# Replacements in a nanobody against an MmcQ/YjbR family DNA-binding protein

The target, an MmcQ/YjbR family DNA-binding protein: MDRKELEEFIQTAYETEPDRPWAKYPDYLVFRHRKNKKWFALLMNVPANKLGLQGEEGLDIVNLKCDPVLVSSLCREPGFFPAYHMSKTKWISVALDGTVPEDQIRMLLDMSFEATREKNRH

The starting nanobody, numbered sequentially along its chain: QVQLVESGGGMVQPGGSLRLSCAASGFTDPGVFEAWVRRAPGKGPEWVSTINVRGGRKYYADSVKGRFTISRDNAKNTLYLQMNSLKPEDTALYYCARMAYVVYSGSYEAEYYWGQGTQVTVSS

Folding the sequences together gives this model.
């Protein structure tokens, strides 16, 4: 799954549009809940060496909110990184270059969406 | 007071089957996601499978796809993992986890809860 596919999936599946909160980084997109404004996905292009890889080529990533145990587990696998820019214990960076299976990206996206969603008791 | 209790582990030959259970008690709200995570000797945790409690969407690690099936009995508040075609590499302590909402200072927050694990040993 690449960045374009993920953007379209998020907009369709969660019926939301991205924000661009950083003028300095116009390519950085934030998807947030309409009601509580909390972020559930942040798309960036980050130099590979900032993620512990070789080279300075840009890599498209998505940051998703993730339980610290799952972060520890997944970051041992190709295409998963401790979050760039955000809490490394509560968020995970996921490569959008085809390395990570689409089902795993969708699972983590669903979990991030639900973890940031405000729930009323009614 | 909230509790997750795994059961159904044991010793089995390669190619065998086991069914793990995870009974949840003390939770005030339904779970949102439930998962199985395993830890082999000398290794860190490895995600195995996740189920969305409401939508029934199921996710599997590539290493278990086609062999393991996650399921849930909502009436019993119990999560299951059916493990078929077991391999020595599946030997691990298997934990269940639950993402559930908790009241926190006037709002609901999602939190993860973990069981203590059940041992699965696949050996000739």
């Amino acid at each position: 799954m690449d960045r374009k596919e993920l953007e379209e999936f998020i907009q369709t599946a969660y019926e939301t549009e991205p924000d661009r909160p950083w003028a300095k980084y116009p390519d950085y997109l934030v998807f947030r809940h309409r009601k509580n404004k909390k972020w559930f996905a942040l798309l960036m292009n980050v130099p590979a060496n900032k993620l512990g890889l070789q080279g300075e080529e840009g890599l498209d990533i998505v940051n998703l909110k993730c339980d610290p145990v799952l972060v520890s587990s997944l970051c041992r696998e190709p295409g998963f990184f401790p979050a760039y820019h955000m809490s490394k214990t509560k968020w995970i960076s996921v490569a959008l270059d085809g390395t990570v299976p689409e089902d795993q990206i969708r699972m983590l996206l669903d979990m991030s969406f639900e973890a940031t969603r405000e729930k009323n008791r009614h | 007071q909230v509790q997750l209790v795994e059961s159904g582990g044991g010793m089995v030959q390669p190619g065998g089957s086991l069914r793990l259970s995870c009974a949840a008690s003390g939770f005030t709200d339904p779970g949102v996601f439930e998962a199985w995570v395993r830890r082999a000797p000398g290794k860190g945790p490895e995600w195995v499978s996740t189920i969305n409690v409401r939508g029934g969407r199921k996710y599997y690690a590539d290493s278990v796809k086609g062999r393991f099936t996650i399921s849930r009995d909502n009436a019993k508040n119990t999560l299951y993992l059916q493990m078929n075609s077991l391999k020595p590499e599946d030997t691990a302590l298997y934990y269940c986890a639950r993402m559930a909402y908790v009241v926190y200072s006037g709002s609901y927050e999602a939190e993860y809860y973990w069981g203590q694990g059940t041992q699965v040993t696949v050996s000739s």

Every structure and effect on binding described here is a computational prediction, not a measurement.

## Design 1: F33->R

One would expect the F33->R variant to bind far more weakly than its parent sequence, the starting nanobody. In CDR1, F33 rests against target D110, M111 and E114, whereas the arginine variant cannot be placed reliably. Although the nearby acids might seem to invite a positive charge, this site appears to need hydrophobic packing. F33 stays.

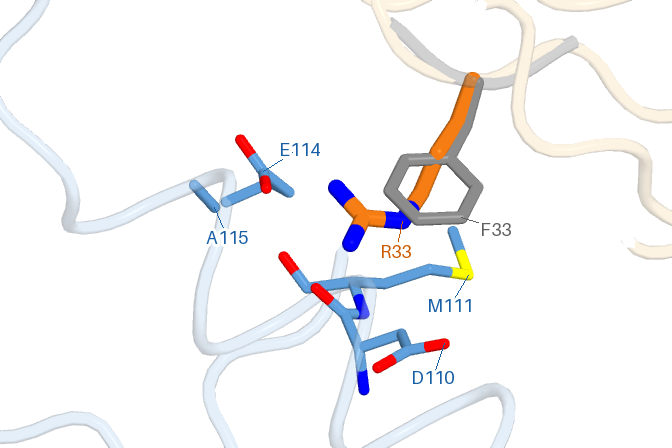
F33->R laid onto the parent's pose near target D110, M111, E114 and A115, with the old side chain gray, the new one orange and target residues blue. Only one of the repeated predictions is pictured each time, with dashes for its possible hydrogen bonds; a bond that most other predictions lack is treated as absent in the text.

## Design 2: R54->E

With R54->E, the complex is predicted to stay about as stable as before. R54 in CDR2 lies near the like charge of target K119. Glutamate removes that pairing but makes no lasting contact of its own, and the replacement is not kept.

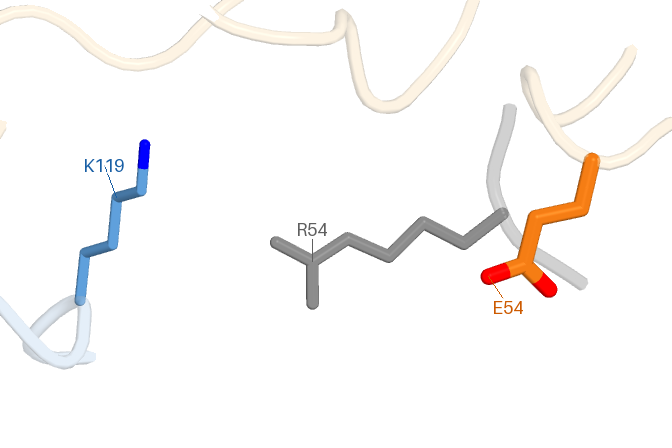
R54->E beside target K119.

## Design 3: A110->L

A110->L in CDR3 has a roughly neutral influence on predicted binding. Alanine sits against target A115, while leucine only grazes target D67 and M111. Binder Y101 trades a hydrogen bond to target E114 for one to the A115 backbone, and binder R54 gains a salt bridge to E114. These changes may cancel out. A110 stays.

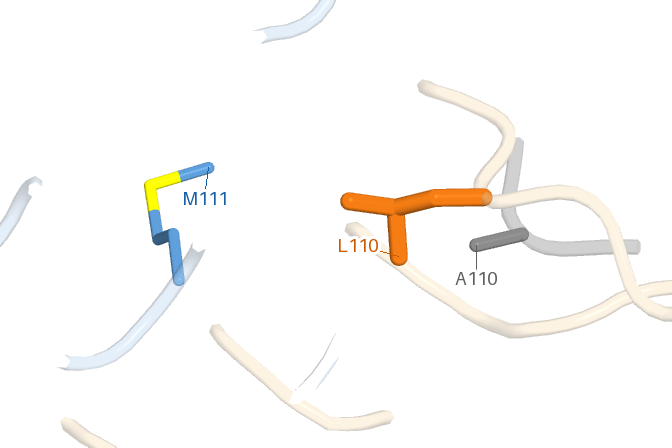
A110->L near target M111, with the parent laid onto the new pose.

## Design 4: Y108->A

Should the binder carry Y108->A, its predicted affinity will hold about steady. This CDR3 tyrosine contacts target K119 and N120, and alanine still reaches K119. The ring seems to contribute little, and the parent sequence is unchanged.

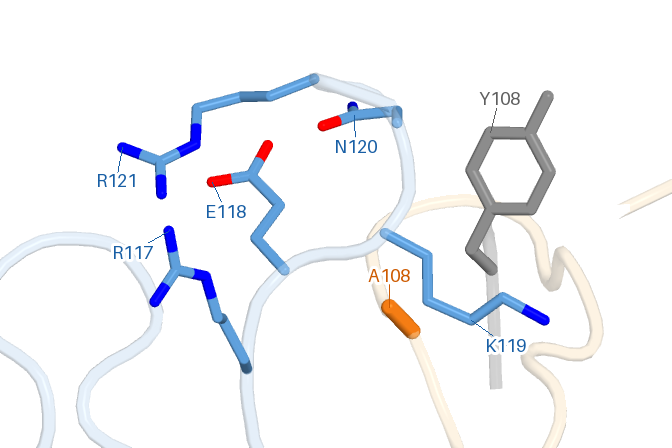
Y108->A alongside target R117 through R121.

## Design 5: M99->Y

The M99->Y variant is expected to bind about as tightly as the parent sequence. CDR3 position 99 loses its contacts with target M111 and A115, and the binder shifts. Framework residues P45 and W47 give up some interactions while CDR2 gains others with target R106, D110 and E114, perhaps in compensation. M99 stays.

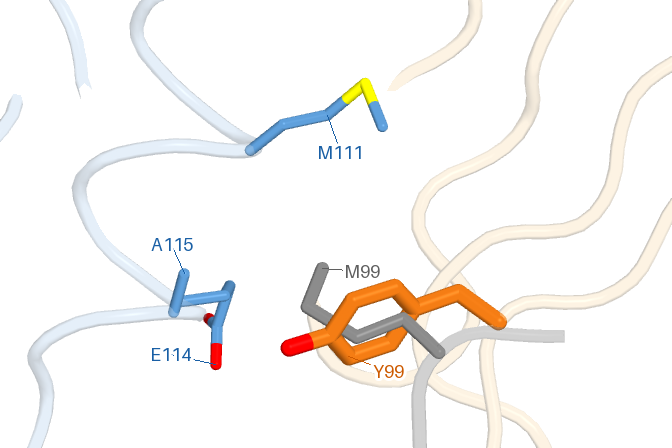
M99->Y near target M111, E114 and A115.

## Design 6: V32->P

Owing to V32->P, the modelled complex strengthens. Both residues lean against target E114 from CDR1, and binder R54 now forms a salt bridge with that glutamate. Proline restricts the backbone and may hold the loop in a shape suited to binding. This design becomes the parent sequence.

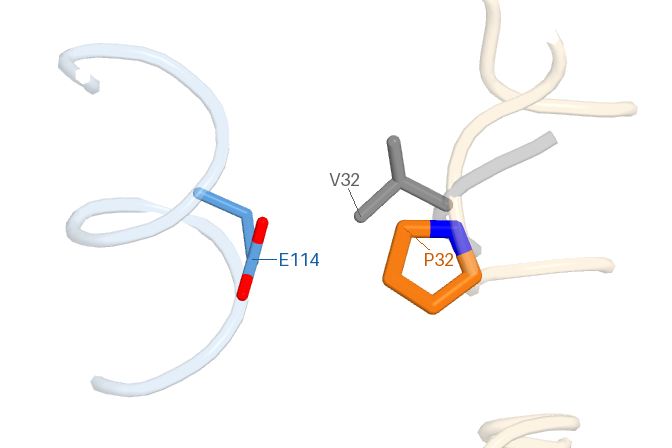
V32->P beside target E114.

## Design 7: Y59->M

Y59->M in CDR2 is predicted to disfavor binding. Tyrosine lies against target D103 and M107, while methionine meets Q104, M107 and L108. Binder W47 also loses its hold on target Q104 and M107, suggesting that the flexible chain disturbs packing that the flat ring supports. Y59 stays.

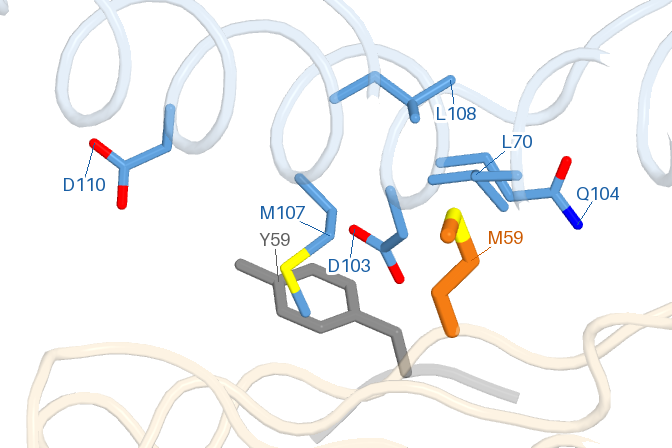
Y59->M among target L70, D103, Q104, M107, L108 and D110.

## Design 8: F33->R/M99->N/Y108->E/E109->Q

Should the binder carry F33->R/M99->N/Y108->E/E109->Q, its computed affinity will fall sharply. In the parent sequence, F33 and M99 together cover target D110, M111, E114 and A115, while Y108 and E109 in CDR3 only brush target K119 and K65, respectively. The variant has no dependable binding geometry. F33->R was very damaging alone and could suffice to explain this, so the other replacements cannot be judged. None is kept.

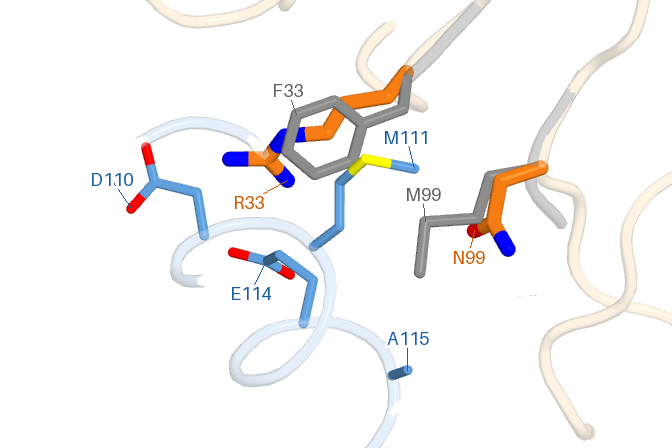
F33->R and M99->N laid onto the parent's pose near target D110, M111, E114 and A115.

## Design 9: S107->Y

One would expect the S107->Y variant to bind much as the parent sequence does. Neither residue at this CDR3 position engages the target consistently, so the larger side chain apparently finds nothing to grip. S107 stays.

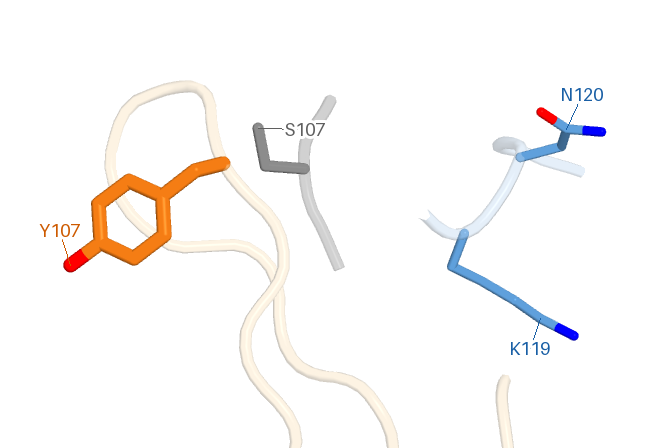
S107->Y with target K119 and N120.

## Design 10: G106->Q

After G106->Q, the complex keeps roughly its predicted strength. The CDR3 glycine only skims target R121, and glutamine makes no persistent contact. There seems to be little to lose here, and the parent sequence stands.

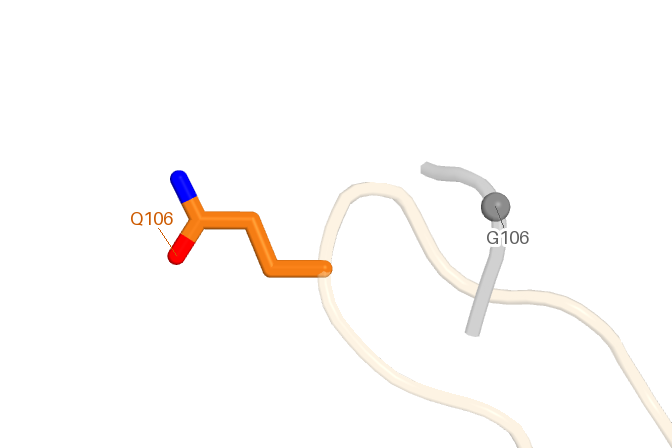
G106->Q with the parent laid onto the new pose and no target residue close enough to draw.

## Design 11: Y112->W

Y112->W in CDR3 is computed to favor binding. Tryptophan keeps the tyrosine's contacts with target D67 and M111 and also reaches L70, while binder M99 gains contact with M111. The larger ring plausibly covers more of the hydrophobic surface formed by these helical residues, L70 and M111. W112 joins P32 in the parent sequence.

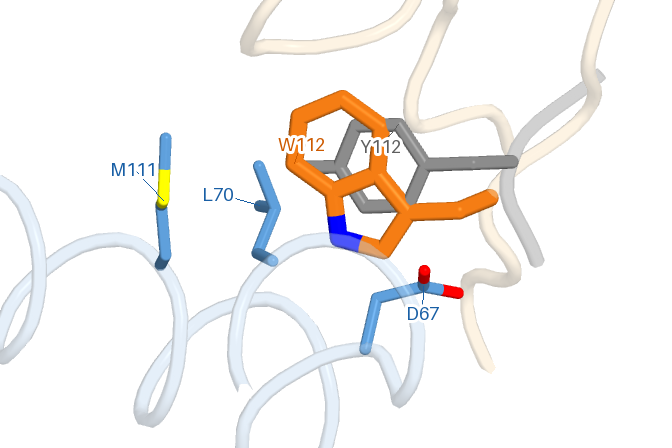
Y112->W against target D67, L70 and M111.

## Design 12: V103->D

If the binder carries V103->D, its affinity is expected to stay about level. This CDR3 valine has only glancing contact with target R121. Aspartate could in principle pair with that arginine, but no lasting interaction forms. The parent sequence is unchanged.

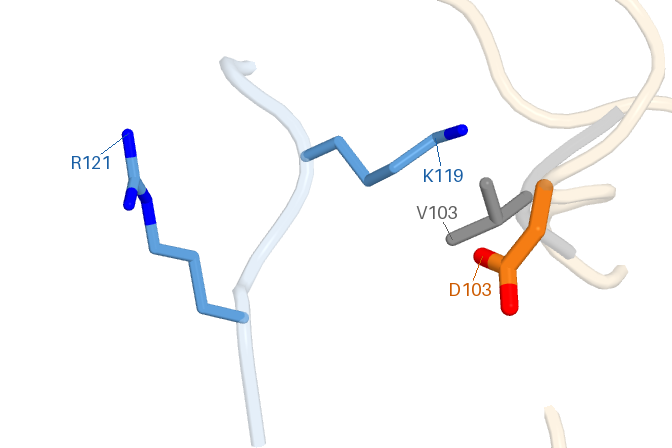
V103->D with target K119 and R121.

## Design 13: K58->T

One would expect the K58->T variant to bind more tightly than the parent sequence. Neither residue at this CDR2 position holds a target contact. Elsewhere, binder P45 gains contact with target S72, but binder N52 and M99 lose interactions, and binder E46 and R57 approach like charges on the target. The contacts do not explain the gain. T58 is carried forward.

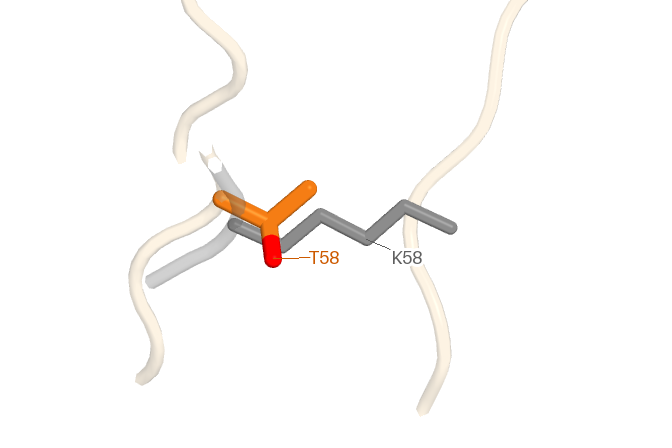
K58->T, with no target residue near enough to draw.

## Design 14: F33->I

Owing to F33->I, the predicted complex weakens. Isoleucine still meets target M111 and E114 but no longer reaches D110. Binder P45 also loses packing against target S72 and S73, although binder D29 and N52 gain polar contacts. Hydrophobic character alone seems insufficient: the breadth of the aromatic ring probably matters too. F33 stays.

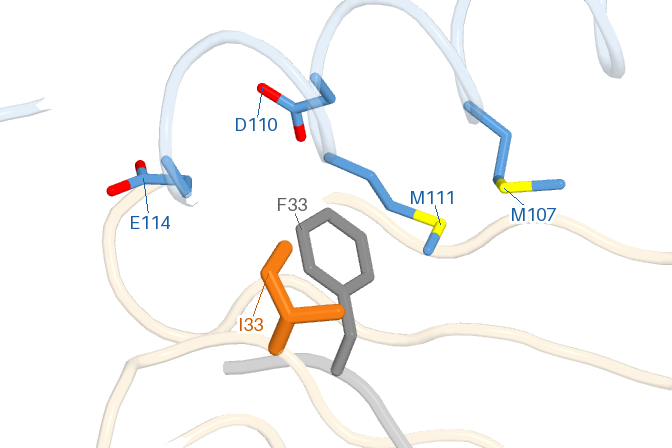
F33->I near target M107, D110, M111 and E114.

## Design 15: Y101->L

Y101->L in CDR3 is expected to disfavor binding. Tyrosine hydrogen-bonds to both the side chain and the backbone of target E114 and rests against K119. Leucine keeps the K119 contact, but its side chain cannot form hydrogen bonds, which likely accounts for the loss. The replacement is dropped.

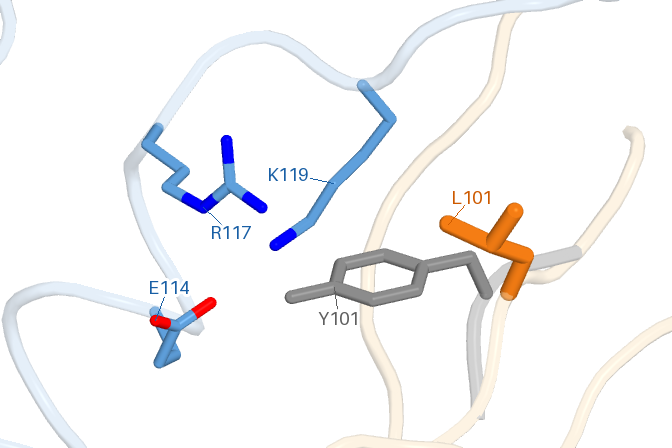
Y101->L beside target E114, R117 and K119.

## Design 16: Y59->L

Should the binder carry Y59->L, its predicted affinity will fall steeply. Like methionine, leucine keeps target M107 and exchanges D103 for Q104. Binder P45 also loses its packing against target S72 and S73 and its backbone hydrogen bond to S73. Both aliphatic replacements cost framework contacts, so Y59 may help seat the whole binder. It stays.

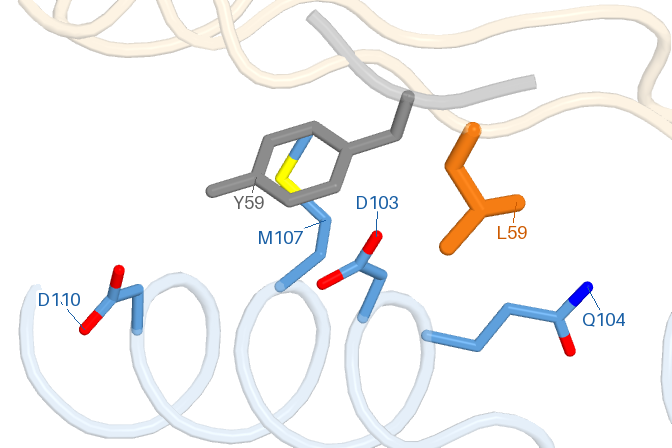
Y59->L near target D103, Q104, M107 and D110.

## Design 17: M99->Q/V103->D/Y104->S/A110->S

The M99->Q/V103->D/Y104->S/A110->S variant is expected to bind more weakly than the parent sequence. Within CDR3, M99 sits against target E114, whereas glutamine only grazes M111, E114 and A115. Binder S110 preserves the contact with target A115, and binder positions 103 and 104 have no stable partner before or after. Looser packing at 99 is one possible cause, but no single replacement can be blamed. This design is set aside.

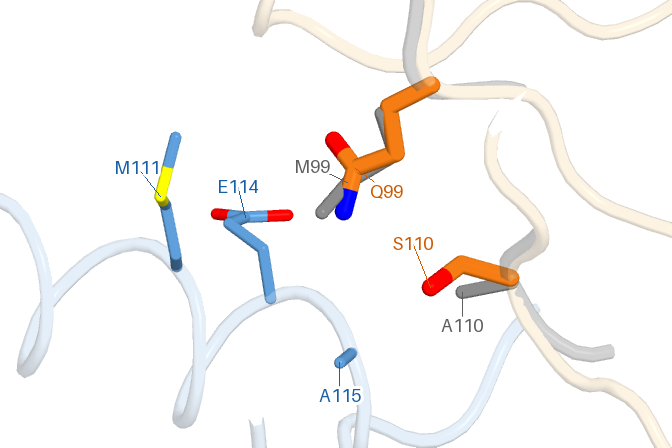
M99->Q and A110->S near target M111, E114 and A115.

## Design 18: D29->G/Y101->R/V103->D/E109->D

Owing to D29->G/Y101->R/V103->D/E109->D, the complex is predicted to strengthen. Where binder Y101 hydrogen-bonds only to target E114, arginine bonds to the backbone of E114, A115 and R117, around the end of a helix, where exposed carbonyls typically suit a positive donor. It still lies against target K119 despite their like charges.

Binder E109 has no lasting contact, but the shorter aspartate forms salt bridges with target K38 and K65 and touches T116. Next to it, binder A110 gains a backbone hydrogen bond with target A115. Binder positions 29 in CDR1 and 103 in CDR3 remain unengaged. The contacts point to R101 and D109, though neither is tested alone. All four replacements are kept.

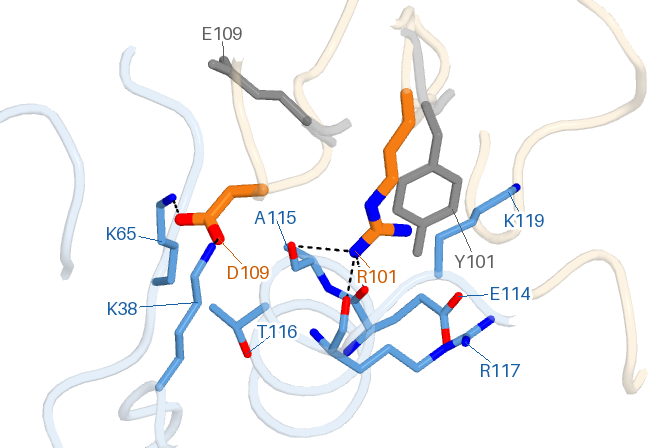
Y101->R and E109->D with target K38, K65, E114 through R117, and K119.

## The resulting sequence

Design 18 is the best overall and is predicted to bind far better than the start, with a confidently modelled interface. It carries D29->G/V32->P/K58->T/Y101->R/V103->D/E109->D/Y112->W.

Its sequence: QVQLVESGGGMVQPGGSLRLSCAASGFTGPGPFEAWVRRAPGKGPEWVSTINVRGGRTYYADSVKGRFTISRDNAKNTLYLQMNSLKPEDTALYYCARMARVDYSGSYDAEWYWGQGTQVTVSS

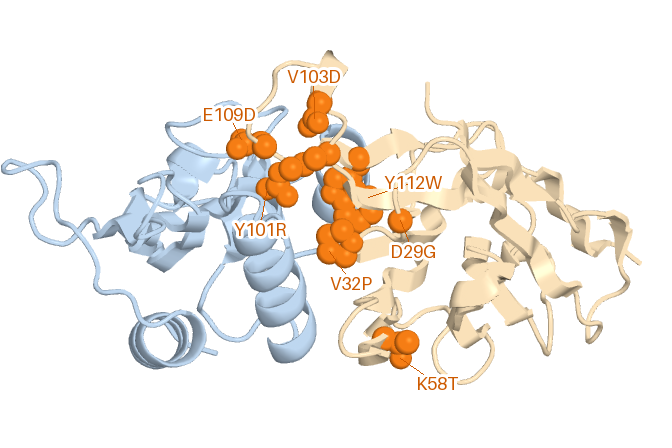
The whole final complex, with the target pale blue, the binder pale orange and side chains that differ from the start as orange spheres.

## What this target wants from a binder

The predictions favor aromatic side chains against the target's helices: binder F33 over target D110, M111 and E114, binder Y59 over target D103 and M107, and binder W112 across target D67, L70 and M111. Framework residues P45, W47 and W114 extend this surface, although they are never varied.

Beside that core, the favored design has a hydrogen-bond donor, arginine, at binder position 101 for the target backbone at E114, A115 and R117, and aspartate at 109 for target K38 and K65. Support for this pair comes from a combined design. Proline at binder position 32 and threonine at 58 each help individually, possibly through indirect effects.

The predictions argue against arginine or isoleucine at binder position 33, methionine or leucine at 59, and leucine at 101. Polar replacements at 99 deserve caution, though they appear only in combinations. The single replacements tried at 54, 99, 103, 106, 107, 108 and 110 change little, suggesting that added bulk or charge is of little use without a firm partner on the target.